Scientist: The target is a 4-phosphopantetheinyl transferase from Glaciihabitans: MARTLQPADRAEALAALSAHEQGRLDATPRHKQDDFLAGRLLLRRLVTELTGDADVEIVAKCPDCGGPHGQPTVPDSTVWLSLSHGVDAVVAAASLEGRVGVDVERLDQPEALEAIRSLTGEATTQRWTRVEAILKADGRGLRVDPSQVVIEGDTGWVRGEATRYALEERELAPGLRASLAAEF

The starting nanobody is: QVQLQESGGGLVQAGDSLRLSCAASGRTIGAFNMGWFRQAPGKEREFVAGIEGISGRTHYADFVKGRFTISRDNVKNTVYLQMNSLKPEDTAVYYCAAGMDWIEGYDPEEYIYWGQGTQVTVSS

Here is the predicted structure of the unmutated complex.
């Protein structure tokens, strides 16, 4: 079921879209449009809270090819962003201190657990959301094989990289878990 | 890197069914968002069906409603498109694509890895 925004939040999100973002919204089926808008609304609110700038453009430019499949960024800004959509949740993070990544999943279904085991060798929701948060903070996402992520206690990193991430987790609802990876 | 290879296209009559396959290699695709797109002569590539990463939730273009089903087999590392009740308007080259799990998945430019395509021709 697609997310439904309250009318005032929907209006705020719509009013803030860039022309590029409007194009992405227009390509999105009607019943999924509120999911897109919720993500943008959260990111803008976080950026405004951190920087005081209410007039920002969020883009998703791929650093490799320039296409619109990258993670969200604010051009000419030092703010780091991450966004994740779950079944009935959207989670966003922003930081001026370094890279961040978030992931939220409802992973109490056998098929999801099987997929996680095949990718990571371990079939737990906590493991997957932590791995994914780290890969999003890294910025390359699934271009990096999830098996290259090392986790020790509440610290994680991509094998061969110097950067370290502090991990935090939260159960948002039964079976719905979110992980945050933050560079330190 | 992910390599994608479509198969299963062909020439069929209106009302027939076809099952397209997209075999992936290089990486396990169970976390990627996967999509099927099609391109008829003189037209732009358009979204047909998508399946979200770990969640497995499926999405379809409005013209597909009820006729096509996307599915995934993580053991075989393969995505399928079951196409039923085919119409001449479905004639196109069908492409499989993979993208990051953070994409919305409806615009071809969001996808990173593409197959070469398989021709589906539906005669009246």
């Amino acid at each position: 079921m697609a997310r439904t925004l309250q009318p005032a939040d929907r209006a705020e999100a719509l009013a803030a879209l860039s022309a590029h973002e409007q194009g992405r919204l227009d390509a999105t089926p009607r019943h999924k449009q509120d999911d897109f808008l919720a993500g943008r609304l959260l990111l803008r609110r976080l950026v405004t809270e951190l920087t005081g700038d209410a007039d920002v453009e969020i883009v998703a430019k791929c650093p490799d090819c320039g296409g619109p499949h990258g993670q969200p960024t604010v051009p000419d800004s030092t703010v780091w962003l991450s966004l994740s959509h779950g079944v009935d949740a959207v989670v966003a993070a922003a930081s001026l201190e370094g890279r961040v990544g978030v992931d939220v999943e409802r992973l109490d279904q056998p098929e999801a657990l099987e997929a996680i085991r095949s990718l990571t060798g371990e079939a737990t929701t906590q493991r997957w959301t932590r791995v994914e948060a780290i890969l999003k903070a890294d910025g390359r996402g699934l271009r990096v094989d999830p098996s290259q992520v090392v986790i020790e206690g509440d610290t994680g990193w991509v094998r061969g990289e110097a950067t370290r991430y502090a991990l935090e987790e939260r159960e948002l609802a039964p079976g719905l878990r979110a992980s945050l990876a933050a560079e330190f | 890197q992910v390599q994608l290879q479509e198969s299963g296209g062909g020439l069929v009559q209106a009302g027939d069914s076809l099952r397209l396959s997209c075999a992936a290699s290089g990486r396990t695709i169970g976390a990627f968002n996967m999509g099927w797109f099609r391109q008829a002569p003189g037209k732009e590539r358009e979204f047909v069906a998508g399946i979200e990463g770990i969640s497995g939730r499926t999405h379809y273009a409005d013209f597909v409603k009820g006729r096509f089903t996307i599915s995934r087999d993580n053991v075989k590392n393969t995505v399928y498109l079951q196409m039923n009740s085919l119409k001449p308007e479905d004639t196109a080259v069908y492409y499989c694509a993979a993208g990051m799990d953070w994409i919305e998945g409806y615009d071809p430019e969001e996808y990173i890895y593409w197959g070469q395509g398989t021709q589906v021709t539906v005669s009246s």

With each chain numbered sequentially, how does the binder sit?

Colleague: All the structures and binding outcomes here are predictions, with no measurements behind them. In the binder's CDR3, Trp102 hydrogen-bonds to the target backbone at His69 and Gly70, while Glu104 and Glu110 form salt bridges with target Arg24. CDR1 lies against target Leu119 and Leu142, and Ile54 of CDR2 meets a hydrophobic patch around target Ile116 and Trp128.

Scientist: How does G30A compare with the starting design?

Colleague: It is predicted to bind better, and becomes the parent sequence. The CDR1 glycine grazes target Leu119, and alanine also brushes Ala115. The methyl may suit this nonpolar helical surface or steady the loop.

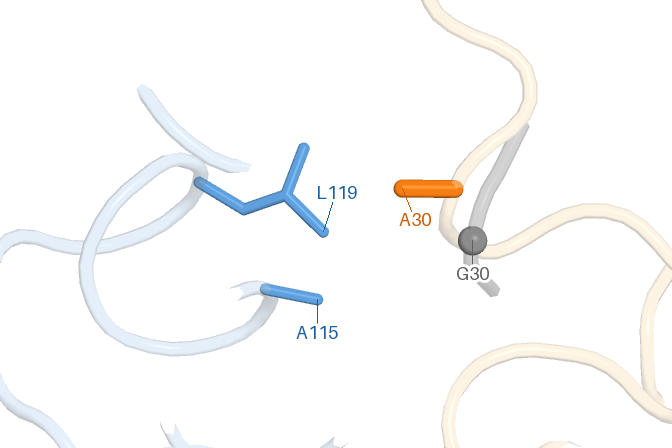
G30A beside target Ala115 and Leu119, with the old side chain gray, the new one orange and target residues blue. The close-ups each come from a single predicted structure, whose polar contacts are dashed; the discussion ignores those that don't recur across predictions.

Scientist: Would dropping I54W mean missing a better binder?

Colleague: No, predicted binding falls sharply. Isoleucine fits among target Leu107, Ala115, Ile116 and Trp128. Tryptophan trades Leu107 and Ala115 for Glu105, Ala112 and Leu119, and binder Ala31 loses target Trp128. The ring is probably too bulky here.

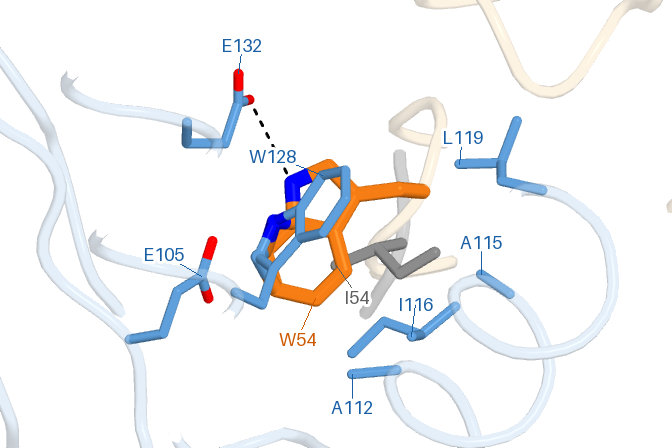
I54W with target Glu105, Ile116, Leu119 and Trp128.

Scientist: Does S55D+I112Y improve, impair or maintain binding?

Colleague: It likely maintains it, by prediction, so the parent sequence stays. In CDR2, aspartate leans on target Leu107 but nears the like-charged Glu105. In CDR3, tyrosine keeps isoleucine's contact with target His69 and adds Arg143. Gains and costs may cancel.

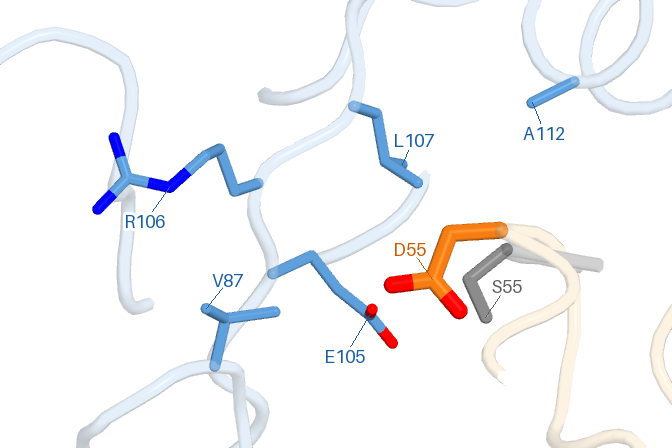
S55D with target Glu105 and Leu107.

Scientist: Is T28V+S55G+Y106P better, worse or equivalent?

Colleague: Much worse, in the prediction. Valine meets target Leu119 more fully than threonine, and glycine gives up serine's light touch on Leu107. In CDR3, proline exchanges tyrosine's contact with target Pro29 for Ala27. The binder also repositions, and no single substitution can be blamed.

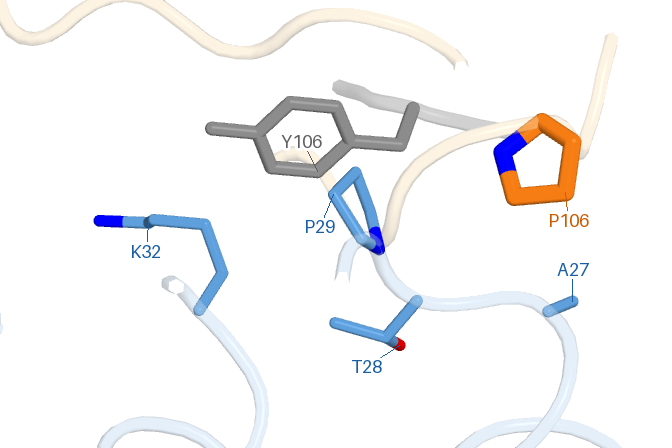
Y106P with target Ala27, Thr28, Pro29 and Lys32.

Scientist: How does E110W compare with the parent sequence?

Colleague: Its predicted affinity falls far short. The CDR3 tryptophan spreads across target Arg24, Ala60, Pro68 and His69, but forfeits glutamate's salt bridge to Arg24. Charge pairing seems more valuable here than extra surface.

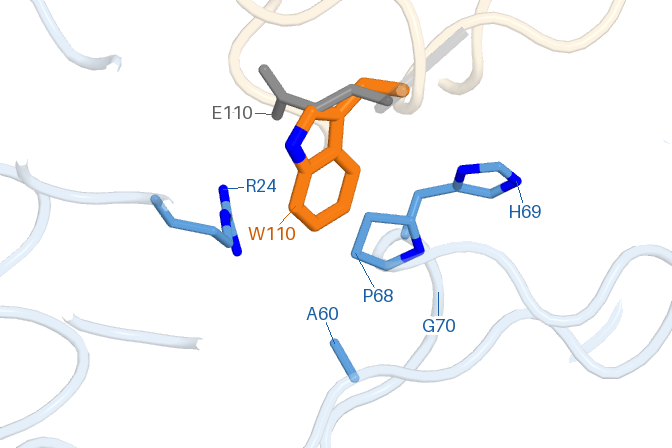
E110W with target Arg24, Ala60, Pro68 and His69.

Scientist: Would I miss anything by dropping M100E+E104F+E110W?

Colleague: No, binding is expected to decline. Replacing the CDR3 methionine, Glu100 pairs with target Arg143 and hydrogen-bonds to the Leu142 backbone. However, Phe104 loses glutamate's contact with target Phe36, and Trp110 again lacks the Arg24 bridge. The drop is milder than with E110W alone, so the other substitutions together may compensate somewhat.

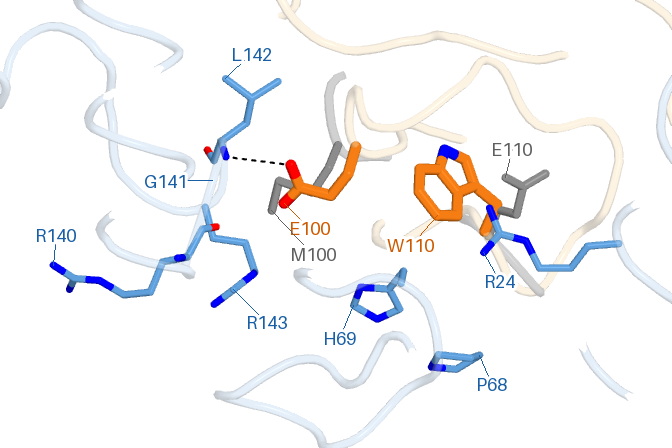
M100E and E110W with target Arg24, His69, Leu142 and Arg143.

Scientist: What is your estimate for E104K?

Colleague: It likely impairs binding, going by the model. Glutamate rests against target Phe36, whereas lysine only skims His85. A positive charge probably fits poorly near target Arg24.

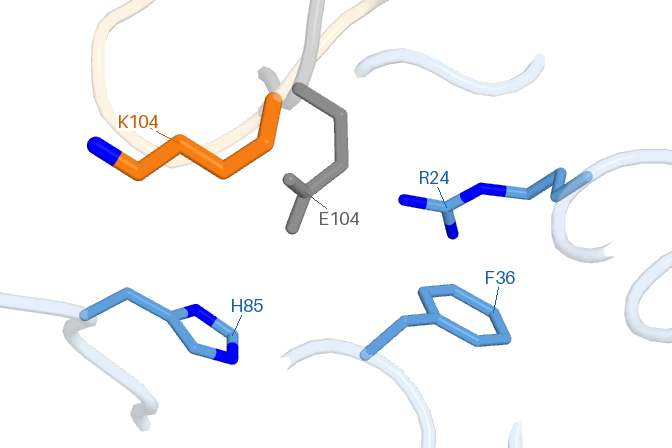
E104K with target Arg24, Phe36 and His85.

Scientist: How would you rate D101Y?

Colleague: A far worse predicted binder. The CDR3 aspartate touches target Leu142, close to the like-charged Glu132. Tyrosine removes that repulsion and adds Leu135, Lys136 and Gly141, so the contacts don't explain the loss. The site may need a short side chain.

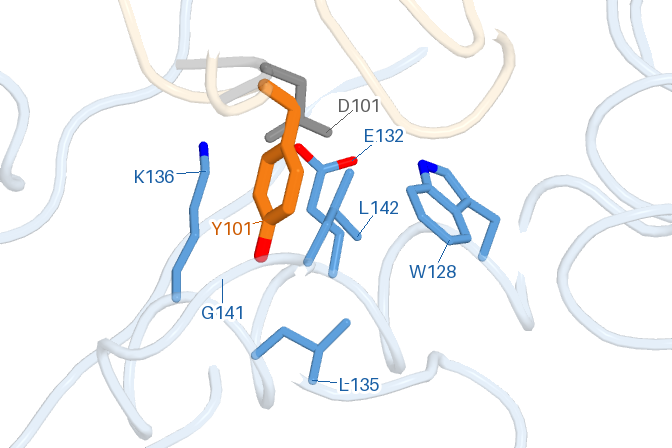
D101Y with target Glu132, Leu135, Lys136 and Leu142.

Scientist: How does R57K+Y106D+D107M measure up?

Colleague: Its modelled binding is far below the parent sequence's. In CDR2, lysine loses arginine's contact with target Val87 and its salt bridge to Glu105. In CDR3, Asp106 meets target Lys32 instead of Pro29, and Met107 settles against Ala27. Losing arginine's reach or the aromatic ring could each matter.

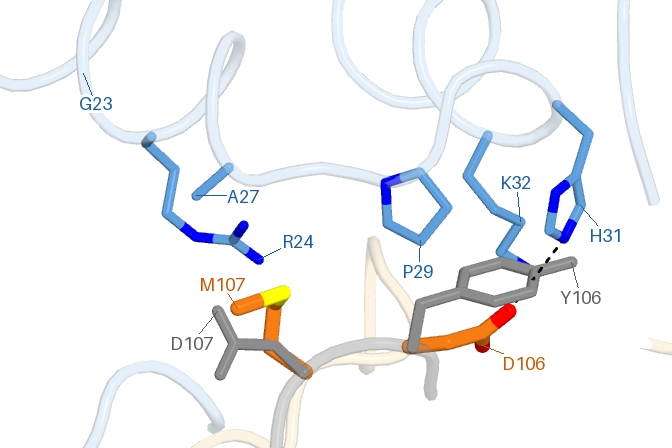
Y106D and D107M with target Ala27, Pro29 and Lys32.

Scientist: I'm tempted to drop E104D+Y106P. Would I lose a better binder?

Colleague: No, computed binding declines steeply. The shorter acid meets target His85 instead of Phe36, and proline keeps little of tyrosine's contact with Pro29. Binder Trp102 also loses its hydrogen bond to target His69, so the shape of CDR3 may be disturbed.

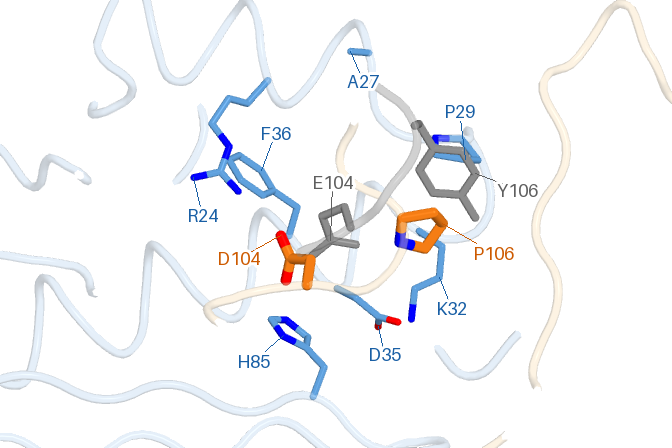
E104D and Y106P with target Pro29, Phe36 and His85.

Scientist: What do you expect from T28N+I112E?

Colleague: Improved binding is predicted, and this mutant becomes the parent sequence. Where threonine only grazes target Leu119, asparagine rests against it and hydrogen-bonds to Ser118, including its backbone. Glu112 keeps the contact with target His69 and adds a salt bridge to Arg143. Both find complementary polar partners, though the credit can't be divided.

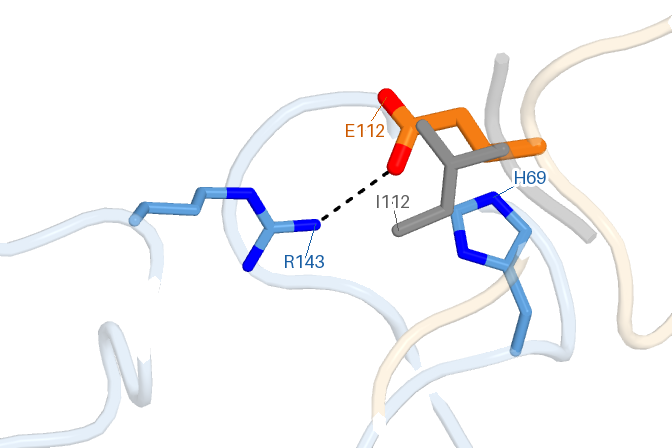
I112E with target His69 and Arg143.

Scientist: Is M100I+I103G+Y106W better, worse or equivalent?

Colleague: Worse, as modelled. Ile100 swaps target Gly141 for Leu142, and Gly103 loses a faint contact with His69. Tyr106 spans target Ala27, Thr28, Pro29 and Lys32, but tryptophan retains only Pro29, suggesting a poorer fit. Binder Trp102 again loses its bond to target His69.

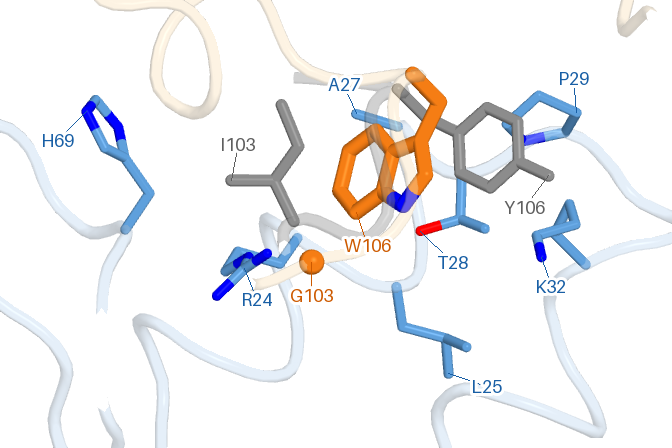
Y106W and I103G with target Ala27, Thr28, Pro29, Lys32 and His69.

Scientist: How does G53Y+M100L+Y106H compare?

Colleague: It is predicted to fall far short. Replacing a CDR2 glycine, Tyr53 hydrogen-bonds to target Glu132 and reaches Leu142. Leu100 trades target Gly141 for Leu142, while His106 only brushes Ala27 and Pro29. The binder moves, perhaps to accommodate the new tyrosine, and Trp102 loses its bond to target His69.

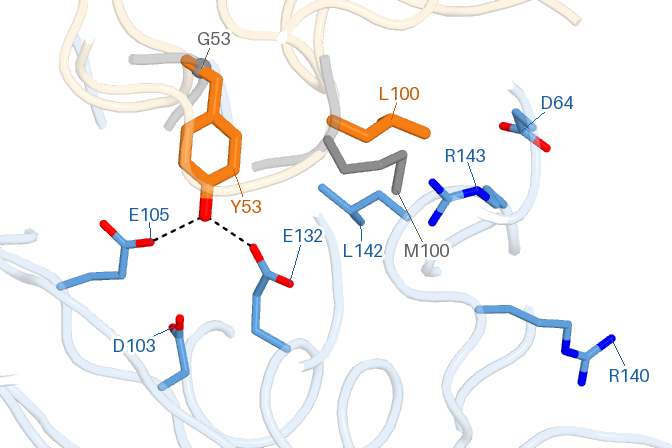
M100L and G53Y with target Glu132, Leu142 and Arg143.

Scientist: Could I drop A30S+S55G+R57E without missing a better binder?

Colleague: Yes, predicted binding is much weaker. Ser30 keeps alanine's contacts, and Gly55 sheds only faint ones. Glu57 abandons target Gly86 and Val87 for a salt bridge with Lys32. In CDR3, Trp102 and Glu109 lose hydrogen bonds to target His69 and His20, respectively, losses the new bridge apparently cannot offset.

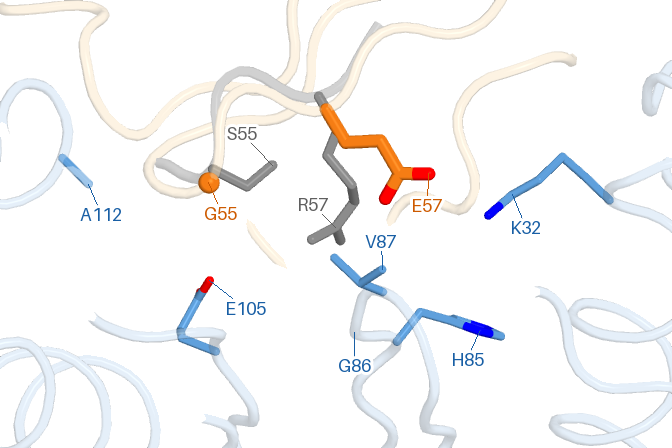
R57E and S55G with target Lys32, Gly86, Val87 and Glu105.

Scientist: Does Y106F+E110D improve, impair or maintain binding?

Colleague: The prediction is that it impairs it. Phenylalanine keeps target Thr28, Pro29 and Lys32 but loses Ala27. Asp110 forms a salt bridge with target Arg24, which Glu110 merely lies against in this parent sequence. Binder Trp102, however, loses target Arg140 and its His69 bond.

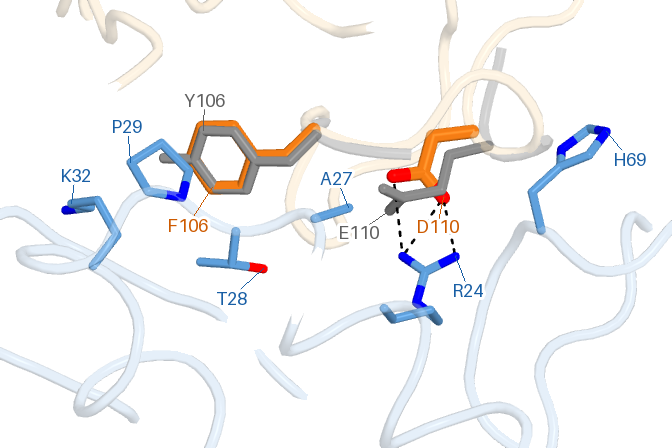
Y106F and E110D with target Arg24, Thr28, Pro29 and Lys32.

Scientist: How would you rate Y106F alone?

Colleague: A worse predicted binder. Without the hydroxyl, the ring keeps target Thr28 and Pro29 but loses Ala27 and Lys32. Binder Trp102 suffers the same losses as before, and Glu109 loses its bridge to target Arg24. In this background, the effect seems to spread along CDR3.

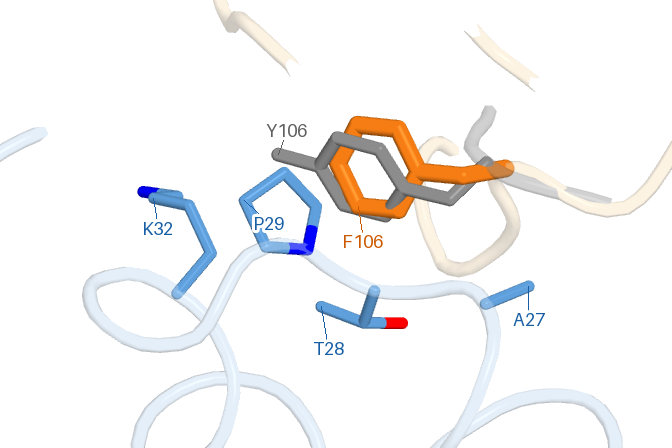
Y106F with target Ala27, Thr28, Pro29 and Lys32.

Scientist: How does G53T+H59T+Y106F compare with the parent sequence?

Colleague: It is predicted to outperform it, and is carried forward. In CDR2, Thr53 adds a light touch on target Leu142, and Thr59 meets Lys32 more fully than histidine does. Phe106 holds target Thr28, Pro29 and Lys32, while the binder's framework residues Phe47 and Asp62 gain Pro29 and Arg30. Since Y106F alone is unfavorable, one or both threonines presumably make the difference.

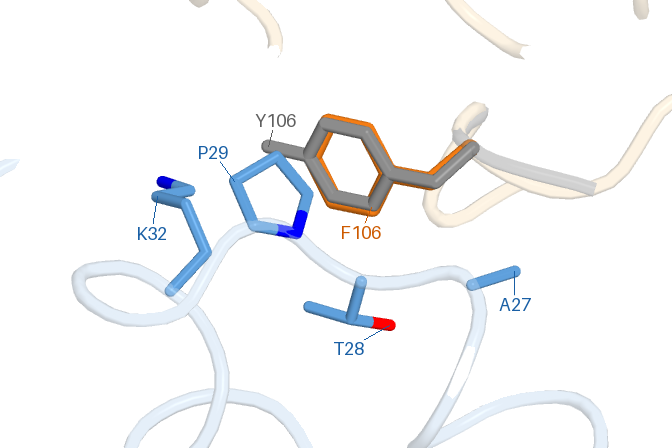
Y106F with target Ala27, Thr28, Pro29 and Lys32.

Scientist: Would dropping D101E+E104N mean missing a better binder?

Colleague: No, expected binding falls sharply. The longer Glu101 leaves target Glu132 and Leu142, only skimming His69 and Gly70. Neutral Asn104 loses glutamate's salt bridges to target Arg24 and Arg40, along with its Phe36 contact. The framework contacts just gained also weaken or vanish.

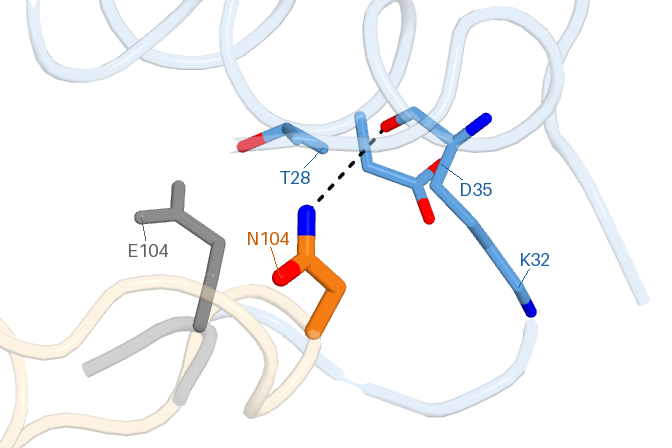
E104N with target Thr28, Lys32 and Asp35, the old binder laid onto the new pose.

Scientist: Which design is best overall?

Colleague: The one carrying T28N+G30A+G53T+H59T+Y106F+I112E, predicted to bind far better than the start, with a confidently modelled interface.

Its sequence is: QVQLQESGGGLVQAGDSLRLSCAASGRNIAAFNMGWFRQAPGKEREFVAGIETISGRTTYADFVKGRFTISRDNVKNTVYLQMNSLKPEDTAVYYCAAGMDWIEGFDPEEYEYWGQGTQVTVSS

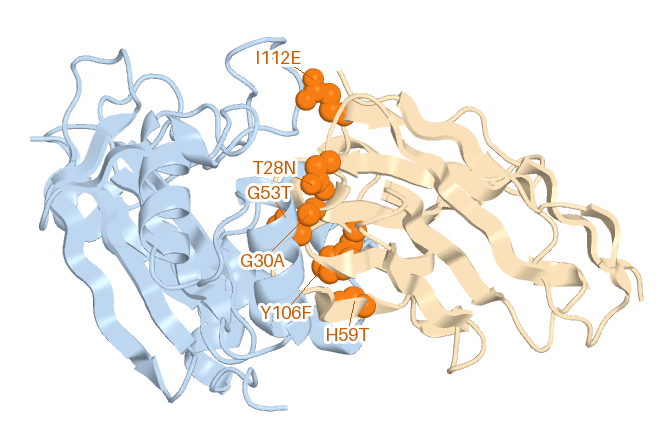
The final complex, with the target pale blue, the binder pale orange and side chains that differ from the start as orange spheres.

Scientist: So what does this target want from a binder?

Colleague: The predictions favor CDR3 acids facing its arginines: binder Glu104 at Arg24 and Arg40, Glu109 and Glu110 at Arg24, and Glu112 at Arg143. Binder Trp102 is never substituted, but every mutant that loses its hydrogen bond to target His69 fares worse.

Along the target helix bearing Ala115 and Leu119, they favor a hydrogen-bonding asparagine at binder position 28, a small alanine at 30 and isoleucine at 54. Around target Pro29 and Lys32, they favor tyrosine at binder position 106, or phenylalanine when accompanied by threonines at 53 and 59. Binder Arg57 and the short Asp101 appear worth keeping.

They disfavor bulky aromatics at binder positions 54, 101 and 110, and a positive charge at 104. Proline at 106 and replacements of Arg57 also fare badly, though only in combinations. Extra contacts alone are a poor guide, since larger side chains repeatedly touch more of this target while predicted binding falls.